# Substitutions in a nanobody against an ArsR/SmtB family transcription factor

The target was an ArsR/SmtB family transcription factor from Devosiaceae, with this sequence: MTTPSESKGDSNEQSLNDFAILFAALSDPVRLEIIARLAQEGELTVGDLSEPFAITAPAISRHLKVLETVGLIERRVDRQWRICSLHRAPLMKACTFMDKIARDTP

The starting nanobody, numbered sequentially rather than by an antibody scheme, was: EVQLVESGGGLVQPGGSLRLSCAASGYTFSSSWIGWYRQAPGKGREFVAAILITGYTNYADSVKGRFTISRDNSKNTVYLQMNSLRAEDTAVYYCAAPVRGSRGLKYWGQGTQVTVSS

A model of the two together, with the target as the first chain:
């Protein structure tokens, strides 16, 4: 099911807004570090993510919420552990979009 | 096989300086965060400094302004420059790097002794 209007303008505008929101979520060094660590180390607890950051626990939680809201991470409970994992699909879509722009020639 | 090897420890007077090195084999430091930790006699291992994937650095409050972590990607080596050393800095210093895909496990070096005494 596409948008109710099936309008190219509506669909294209929503997709660009989604990318803008995603890029805004990535425009912070702490959030970039979180994404990079999850990509390399696999799933990490909130405690693991807090280690070697020089910020407070509430500040980490706010960063995680921003990433979760845009669909870049998922959080779940496994027994007593709060576990964060990376969703790569939105990153892959953004990479494809940026690659098209970079390769487009007049 | 991953190996982390620390060097540069020694005996130094209070106020002195030392530069620790951590060289890696089987592990590429440029794509990972790297940390320095220390363990004083009778105490647990504590965080000292880290250089993040993004290049930002973080320090324990007790060493801020005195210690500087840096990375030389061409030598696959991380350094800890320690200035204005105090007796309470006496410890075995370890470098550590994350194990990929292993939920927070770290590779550790064997450690290098730093002794600060009059």

All structures and effects on binding described here were predicted by computation, and none was measured at the bench.

Variant 1. The binder received three substitutions: isoleucine 53 to leucine in CDR2, and serine 102 to glutamate and glycine 104 to asparagine in CDR3. Ile53 had rested against the target's Glu33, Ala36 and Arg37, Ser102 had shared a backbone hydrogen bond with target Glu41, and Gly104 had only grazed the surface. Predicted affinity rose, and this became the running best. Leu53 kept a backbone hydrogen bond to target Glu33 and lay against Ala36, Arg37 and Gln40, while Glu102 made almost no contact. Asn104 hydrogen-bonded to the target's Thr45 and Asp48 and touched Trp81, and the binder's Arg103 gained a salt bridge to target Asp78. These additions may have outweighed the hydrogen bonds lost to target Gln40 and Glu41, though this variant alone could not divide the credit.

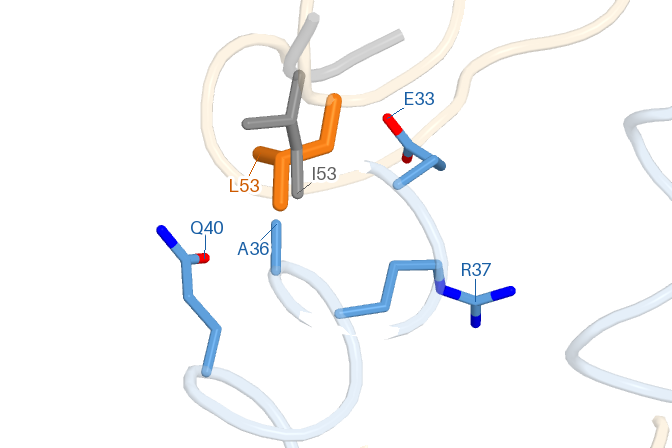
Isoleucine 53 to leucine, with the old side chain in gray, the new one in orange, and target residues Glu33, Ala36, Arg37 and Gln40 in blue. Throughout, dashed lines are the polar contacts of just the one model drawn; the discussion ignores those that don't recur across predictions.

Variant 2. The substitution was leucine 52 to serine, in CDR2, where the leucine had nestled against the target's Glu33, Pro52 and Phe53. The variant ranked far worse than the running best. It could not be placed reliably on the target, so its contacts were unknown. A small polar serine probably left the nonpolar proline and phenylalanine rings poorly covered.

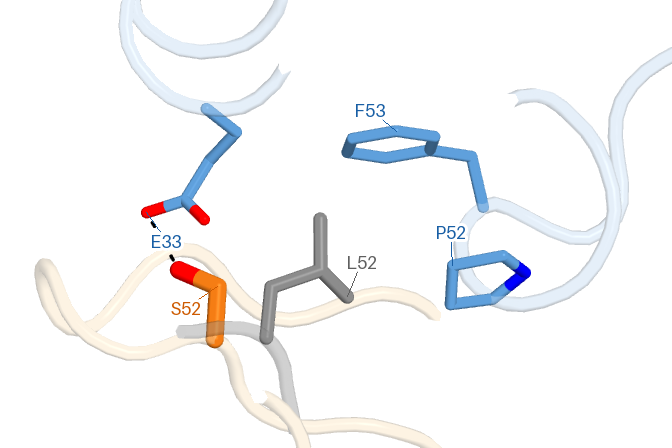
Leucine 52 to serine, with target residues Glu33, Pro52 and Phe53.

Variant 3. Further along CDR2 came asparagine 58 to isoleucine. The asparagine had hydrogen-bonded to the backbone of target Pro52 and touched Phe53. Predicted affinity fell, and the asparagine stayed. No dependable model of the complex emerged, but an isoleucine side chain cannot form hydrogen bonds, which was a plausible cause.

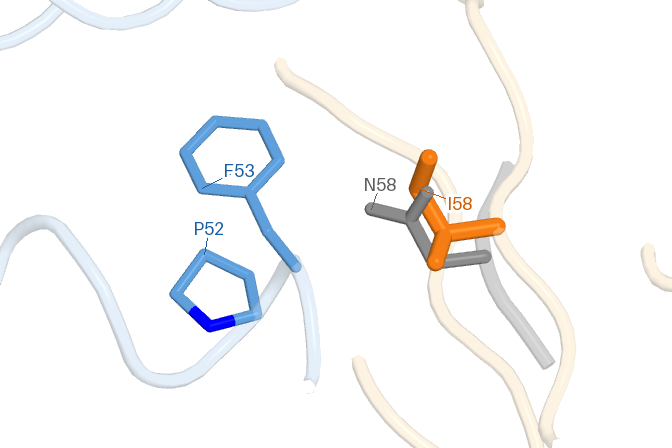
Asparagine 58 to isoleucine, beside the target's Pro52 and Phe53.

Variant 4. Leucine 53 to glutamate changed the binder residue lying against Ala36, Arg37 and Gln40 on a target helix. This was predicted to be deleterious and was not kept. Glu53 only brushed target Arg37 and Gln40, and both it and the binder's Thr54 lost their backbone hydrogen bonds to target Glu33, although binder Ser31 and Tyr56 picked up contacts. A carboxylate was probably ill suited to a spot beside an alanine and another glutamate.

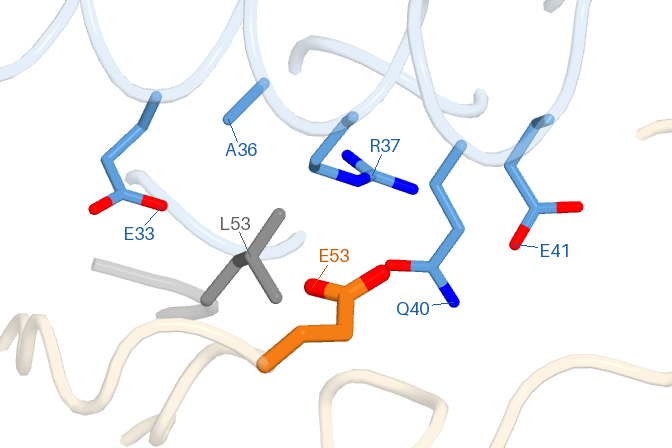
Leucine 53 to glutamate, with target residues Glu33, Ala36, Arg37, Gln40 and Glu41.

Variant 5. Asparagine 104 to glycine restored the starting residue at this CDR3 position, where the asparagine had engaged the target's Thr45, Asp48 and Trp81. Predicted affinity was lower, so Asn104 remained. The glycine made only a faint contact with target Asp48, and the binder's Trp33, Leu53 and Thr54 each lost some of their earlier packing. Made alone, this reversal suggested that the asparagine and its hydrogen bonds had contributed to the gain in variant 1.

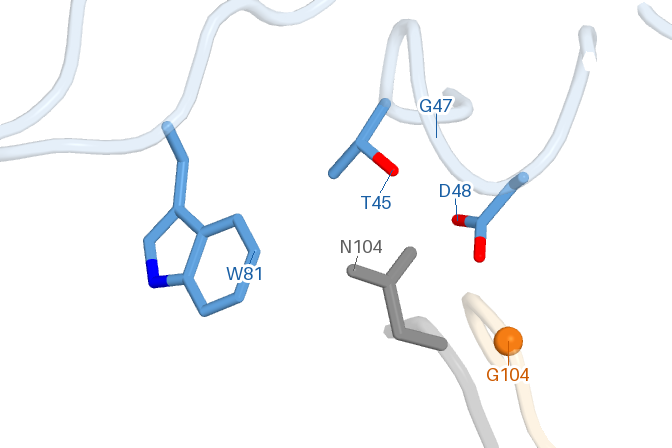
Asparagine 104 to glycine, near the target's Thr45, Gly47, Asp48 and Trp81.

Variant 6. Two CDR1 substitutions came together, phenylalanine 29 to valine and serine 32 to asparagine. Phe29 had made no lasting contact with the target, and Ser32 had scarcely reached target Glu41. The pair was expected to enhance affinity and was carried forward in the running best. Val29 also stayed off the target, whereas Asn32 hydrogen-bonded to its Arg37 and Glu41. The binder's Ser31 regained a backbone hydrogen bond to target Gln40, and its Arg103 a salt bridge to target Glu43. An amide can accept a hydrogen bond from arginine while donating one to glutamate, which offered a likely explanation, but neither substitution was tested alone.

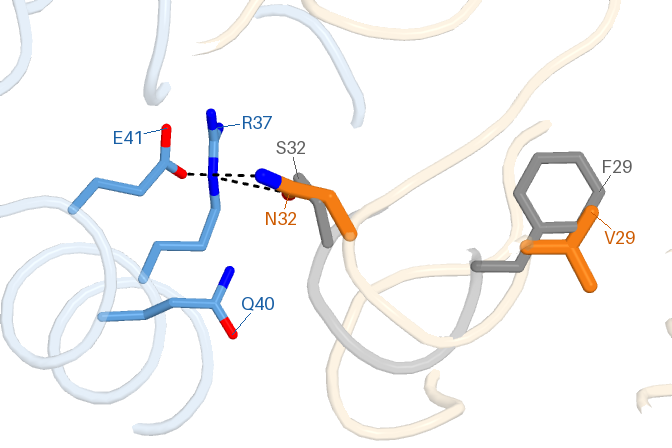
Serine 32 to asparagine and phenylalanine 29 to valine, with target residues Arg37, Gln40 and Glu41.

Variant 7. This combined tryptophan 33 to lysine in CDR1 with arginine 103 to histidine and asparagine 104 to tyrosine in CDR3. Trp33 had covered the target's Arg37, Glu51 and Pro52, Arg103 had formed salt bridges with its Glu43 and Asp78, and Asn104 had bonded to its Thr45 and Asp48. Predicted affinity fell sharply, and the running best stood. The binding mode was left uncertain. Losing a broad aromatic face, a dependable positive charge or a compact amide could each have mattered.

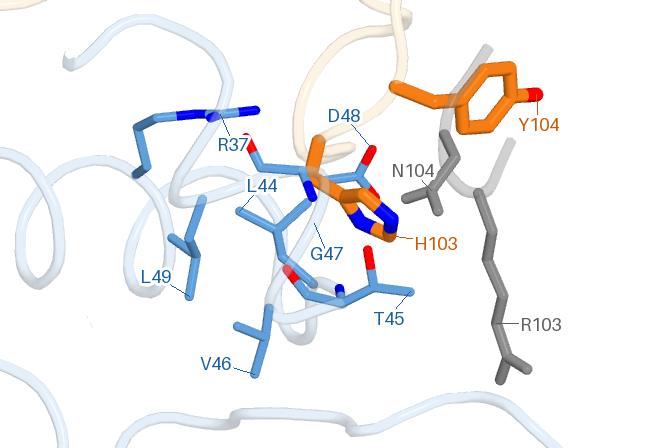
Arginine 103 to histidine and asparagine 104 to tyrosine, laid onto the earlier design's pose, with target residues including Leu44, Thr45 and Asp48.

Variant 8. The substitutions were alanine 50 to phenylalanine and threonine 54 to lysine in CDR2, plus asparagine 104 to tryptophan. Ala50 had touched target Pro52, Thr54 had hydrogen-bonded to target Glu33 through both backbone and side chain, and Asn104 had bonded to target Thr45 and Asp48. The variant ranked far worse and was set aside. Its position on the target could not be settled. All three new side chains were larger, so crowding was a reasonable guess, along with lost hydrogen bonds.

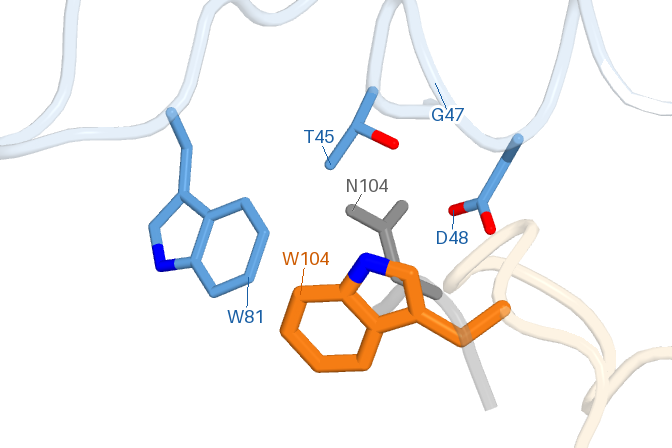
Asparagine 104 to tryptophan, superimposed on the earlier design's pose, with target residues Thr45, Gly47, Asp48 and Trp81.

Variant 9. Tryptophan 33 to phenylalanine was joined by leucine 53 to lysine and, in CDR3, proline 98 to glutamate. Trp33 had lain over target Arg37, Glu51 and Pro52, Leu53 had met target Ala36 and Arg37, and Pro98 had just skimmed that arginine. The set was predicted to be strongly deleterious and was dropped. No trustworthy structure resulted. A smaller ring may have covered too little, or the lysine may have been repelled by target Arg37, but the effects could not be separated.

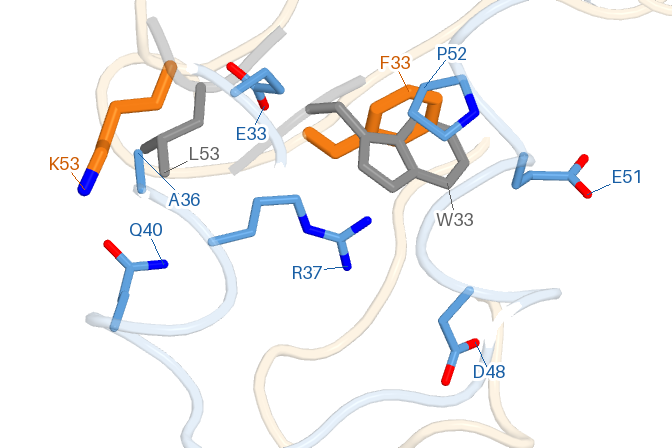
Tryptophan 33 to phenylalanine and leucine 53 to lysine, with target residues including Ala36, Arg37, Glu51 and Pro52.

Variant 10. Tyrosine 56 to glycine changed a CDR2 residue that had leaned on target Pro29. Predicted affinity was higher, making this the running best. Gly56 had no persistent contact with the target, and the salt bridge from binder Arg103 to target Glu43 disappeared, so the contacts did not explain the gain. Glycine may have let the loop turn with less strain, but that remained conjecture.

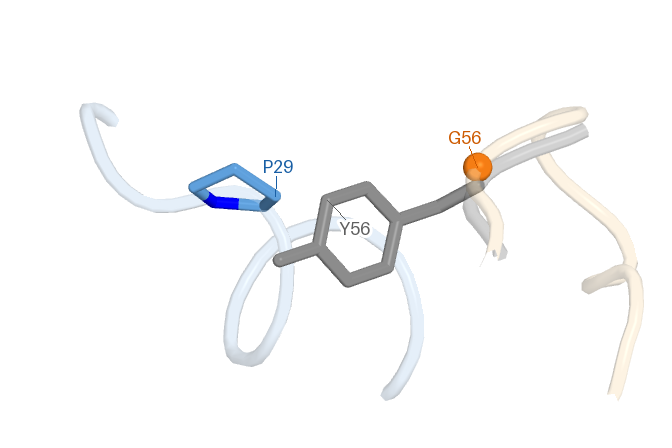
Tyrosine 56 to glycine, beside the target's Pro29.

Variant 11. Isoleucine 34 to valine shortened a CDR1 side chain that had not been in regular contact with the target. It was predicted to be roughly neutral, and the running best kept its isoleucine. The valine likewise stayed out of the interface, and presumably one branched nonpolar residue served about as well as the other.

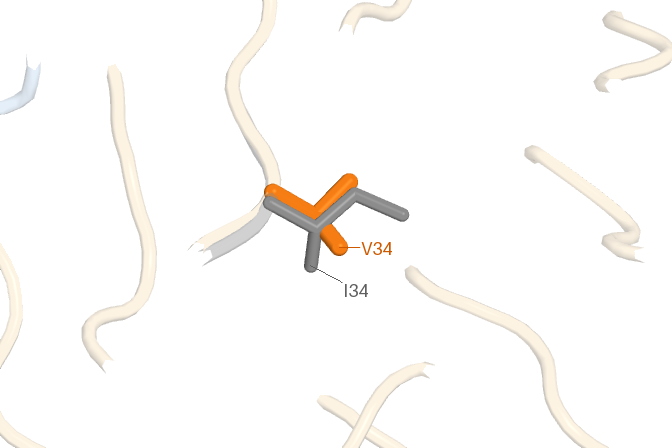
Isoleucine 34 to valine, with no target residue near enough to be drawn.

Variant 12. Also in CDR1, serine 31 to isoleucine was paired with asparagine 32 to glycine. The backbone of Ser31 had hydrogen-bonded to target Gln40, and Asn32 had bonded to target Arg37 and Glu41. Predicted affinity was much lower, and neither was kept. Ile31 merely grazed target Gln40, and Gly32 made no sustained contact. The loss of these hydrogen bonds was the likely cause, in keeping with variant 6, though again two positions had changed at once.

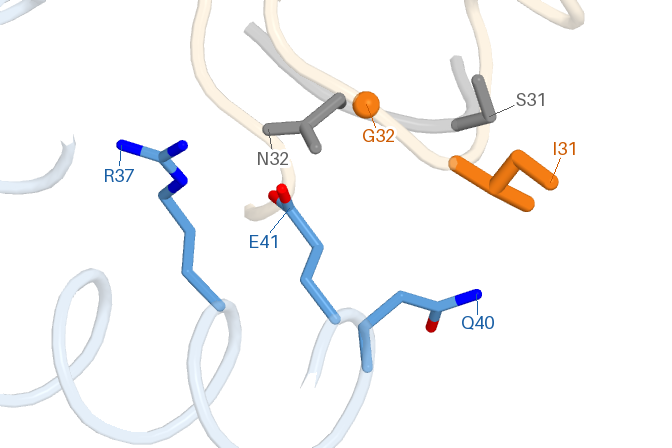
Asparagine 32 to glycine and serine 31 to isoleucine, with target residues Arg37, Gln40 and Glu41.

Variant 13. Leucine 52 to tyrosine and leucine 53 to proline altered adjacent CDR2 residues. Leu52 had sat against target Glu33, Pro52 and Phe53, while Leu53 had touched target Ala36, Arg37 and Gln40 and bonded to Glu33 through its backbone. The variant ranked far worse than the running best and gave no reliable complex. Proline has no backbone amide hydrogen to donate, and tyrosine may have been too bulky for its site, so either could have been responsible.

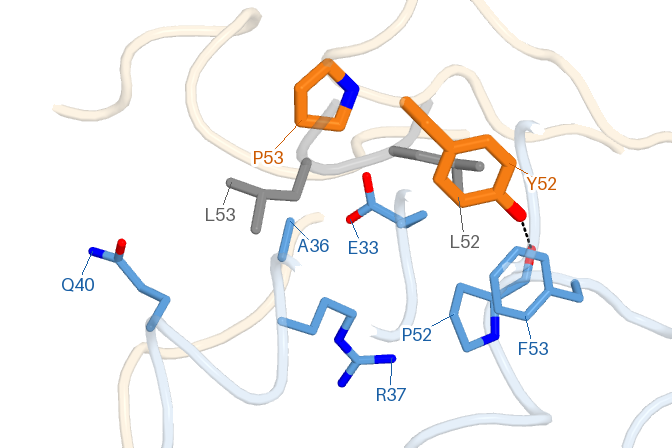
Leucine 52 to tyrosine and leucine 53 to proline, with target residues Glu33, Ala36, Arg37, Gln40, Pro52 and Phe53.

Variant 14. This carried leucine 52 to methionine, threonine 54 to aspartate and asparagine 104 to aspartate. Leu52 had contacted the target's Glu33, Pro52 and Phe53, Thr54 had hydrogen-bonded to its Glu33, and Asn104 to its Thr45 and Asp48. Together they were expected to reduce affinity greatly, and they went no further. The modelled arrangement was too uncertain to read. Each aspartate would have brought a negative charge close to an acidic target residue, so repulsion was plausible, although the methionine could not be cleared.

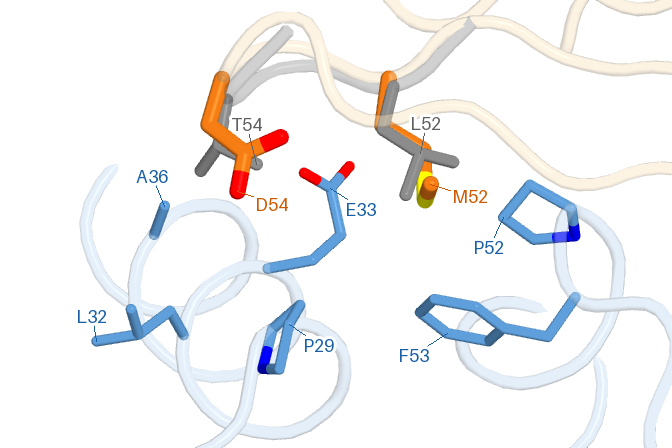
Leucine 52 to methionine and threonine 54 to aspartate, laid onto the earlier design's pose, with target residues including Leu32, Glu33, Pro52 and Phe53.

Variant 15. Leucine 53 to methionine was made alone, at the position facing target Ala36, Arg37 and Gln40. Predicted affinity fell, and leucine was retained. Met53 kept the backbone bond to target Glu33 and the contacts with Ala36 and Arg37, but not with Gln40. Elsewhere, binder Lys106 lost its packing against target Glu51, while binder Arg103 regained its salt bridge to target Glu43. The branched leucine perhaps fitted the helix surface more snugly than the flexible methionine.

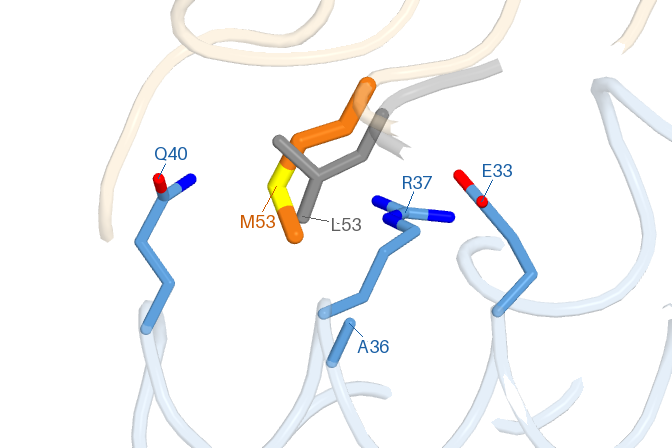
Leucine 53 to methionine, with target residues Glu33, Ala36, Arg37 and Gln40.

Variant 16. In CDR3, the substitution was arginine 103 to phenylalanine. The arginine had stretched along the target's Thr45 and Trp81 and formed a salt bridge with Asp78, while sitting near the like charge of target Arg76. This was predicted to be highly deleterious, and Arg103 stayed. The phenylalanine's contacts could not be established. Pairing with the aspartate was probably worth more than any relief from the nearby positive charge, and a rigid ring may also have fitted poorly.

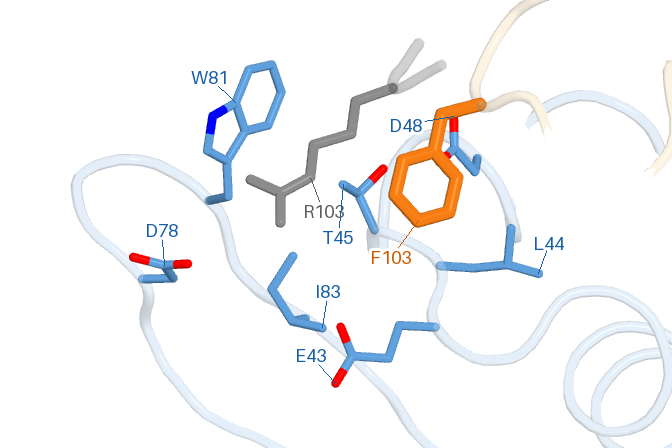
Arginine 103 to phenylalanine, with target residues including Glu43, Thr45, Asp78 and Trp81.

Variant 17. Lysine 106 to glycine changed a CDR3 residue that had lain against target Glu51 and formed a salt bridge with it. Predicted affinity fell steeply, leaving the running best unchanged. Gly106 had no stable contact with the target. In addition, binder Arg103 lost its salt bridge to target Asp78, and binder Asn104 its hydrogen bond to target Thr45. The lysine therefore seemed both to supply a charge pair and to help hold the loop in position.

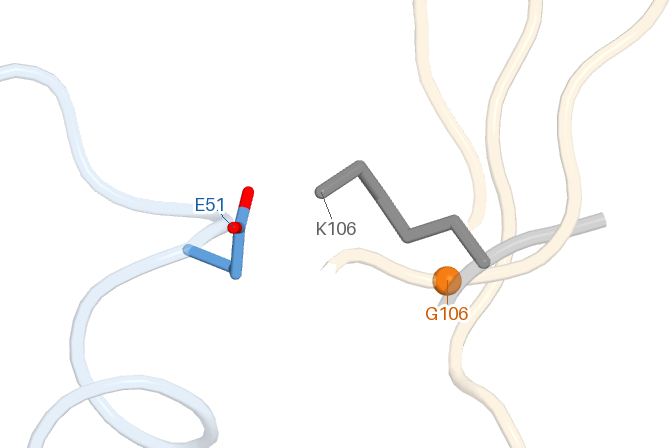
Lysine 106 to glycine, beside the target's Glu51.

The best design overall was variant 10, with this sequence: EVQLVESGGGLVQPGGSLRLSCAASGYTVSSNWIGWYRQAPGKGREFVAAILLTGGTNYADSVKGRFTISRDNSKNTVYLQMNSLRAEDTAVYYCAAPVRGERNLKYWGQGTQVTVSS

It carried phenylalanine 29 to valine, serine 32 to asparagine, isoleucine 53 to leucine, tyrosine 56 to glycine, serine 102 to glutamate and glycine 104 to asparagine. It ranked far better than the starting design, and its interface was predicted with moderate confidence.

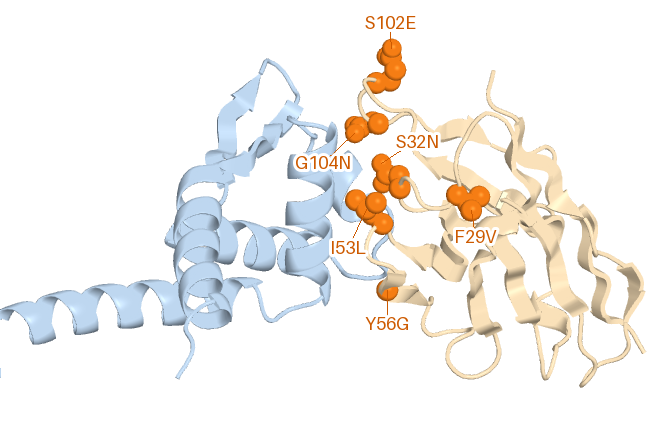
The whole final complex, with the target in pale blue, the binder in pale orange, and side chains that differ from the start as orange spheres.

The predictions favored a binder that combined close nonpolar packing with well-placed polar groups. Around the target's Pro52 and Phe53, that meant leucine at binder position 52 and a hydrogen-bonding asparagine at 58, alongside Trp33 and the small Ala50. Along the target helix from Glu33 to Glu41, it meant leucine at binder position 53, with hydrogen bonds from Thr54, Asn32 and the backbone of Ser31. The case for binder positions 31, 32, 33, 50 and 54 was less direct, since they changed only in combinations. In CDR3, the predictions favored positive side chains at 103 and 106, facing target Asp78 and Glu51, and a neutral amide at 104 for target Thr45 and Asp48. At binder position 56 they preferred glycine to tyrosine, despite the lost contact. They disfavored a small polar residue at 52, glutamate or methionine at 53, isoleucine at 58, and the removal of either CDR3 charge or the amide at 104.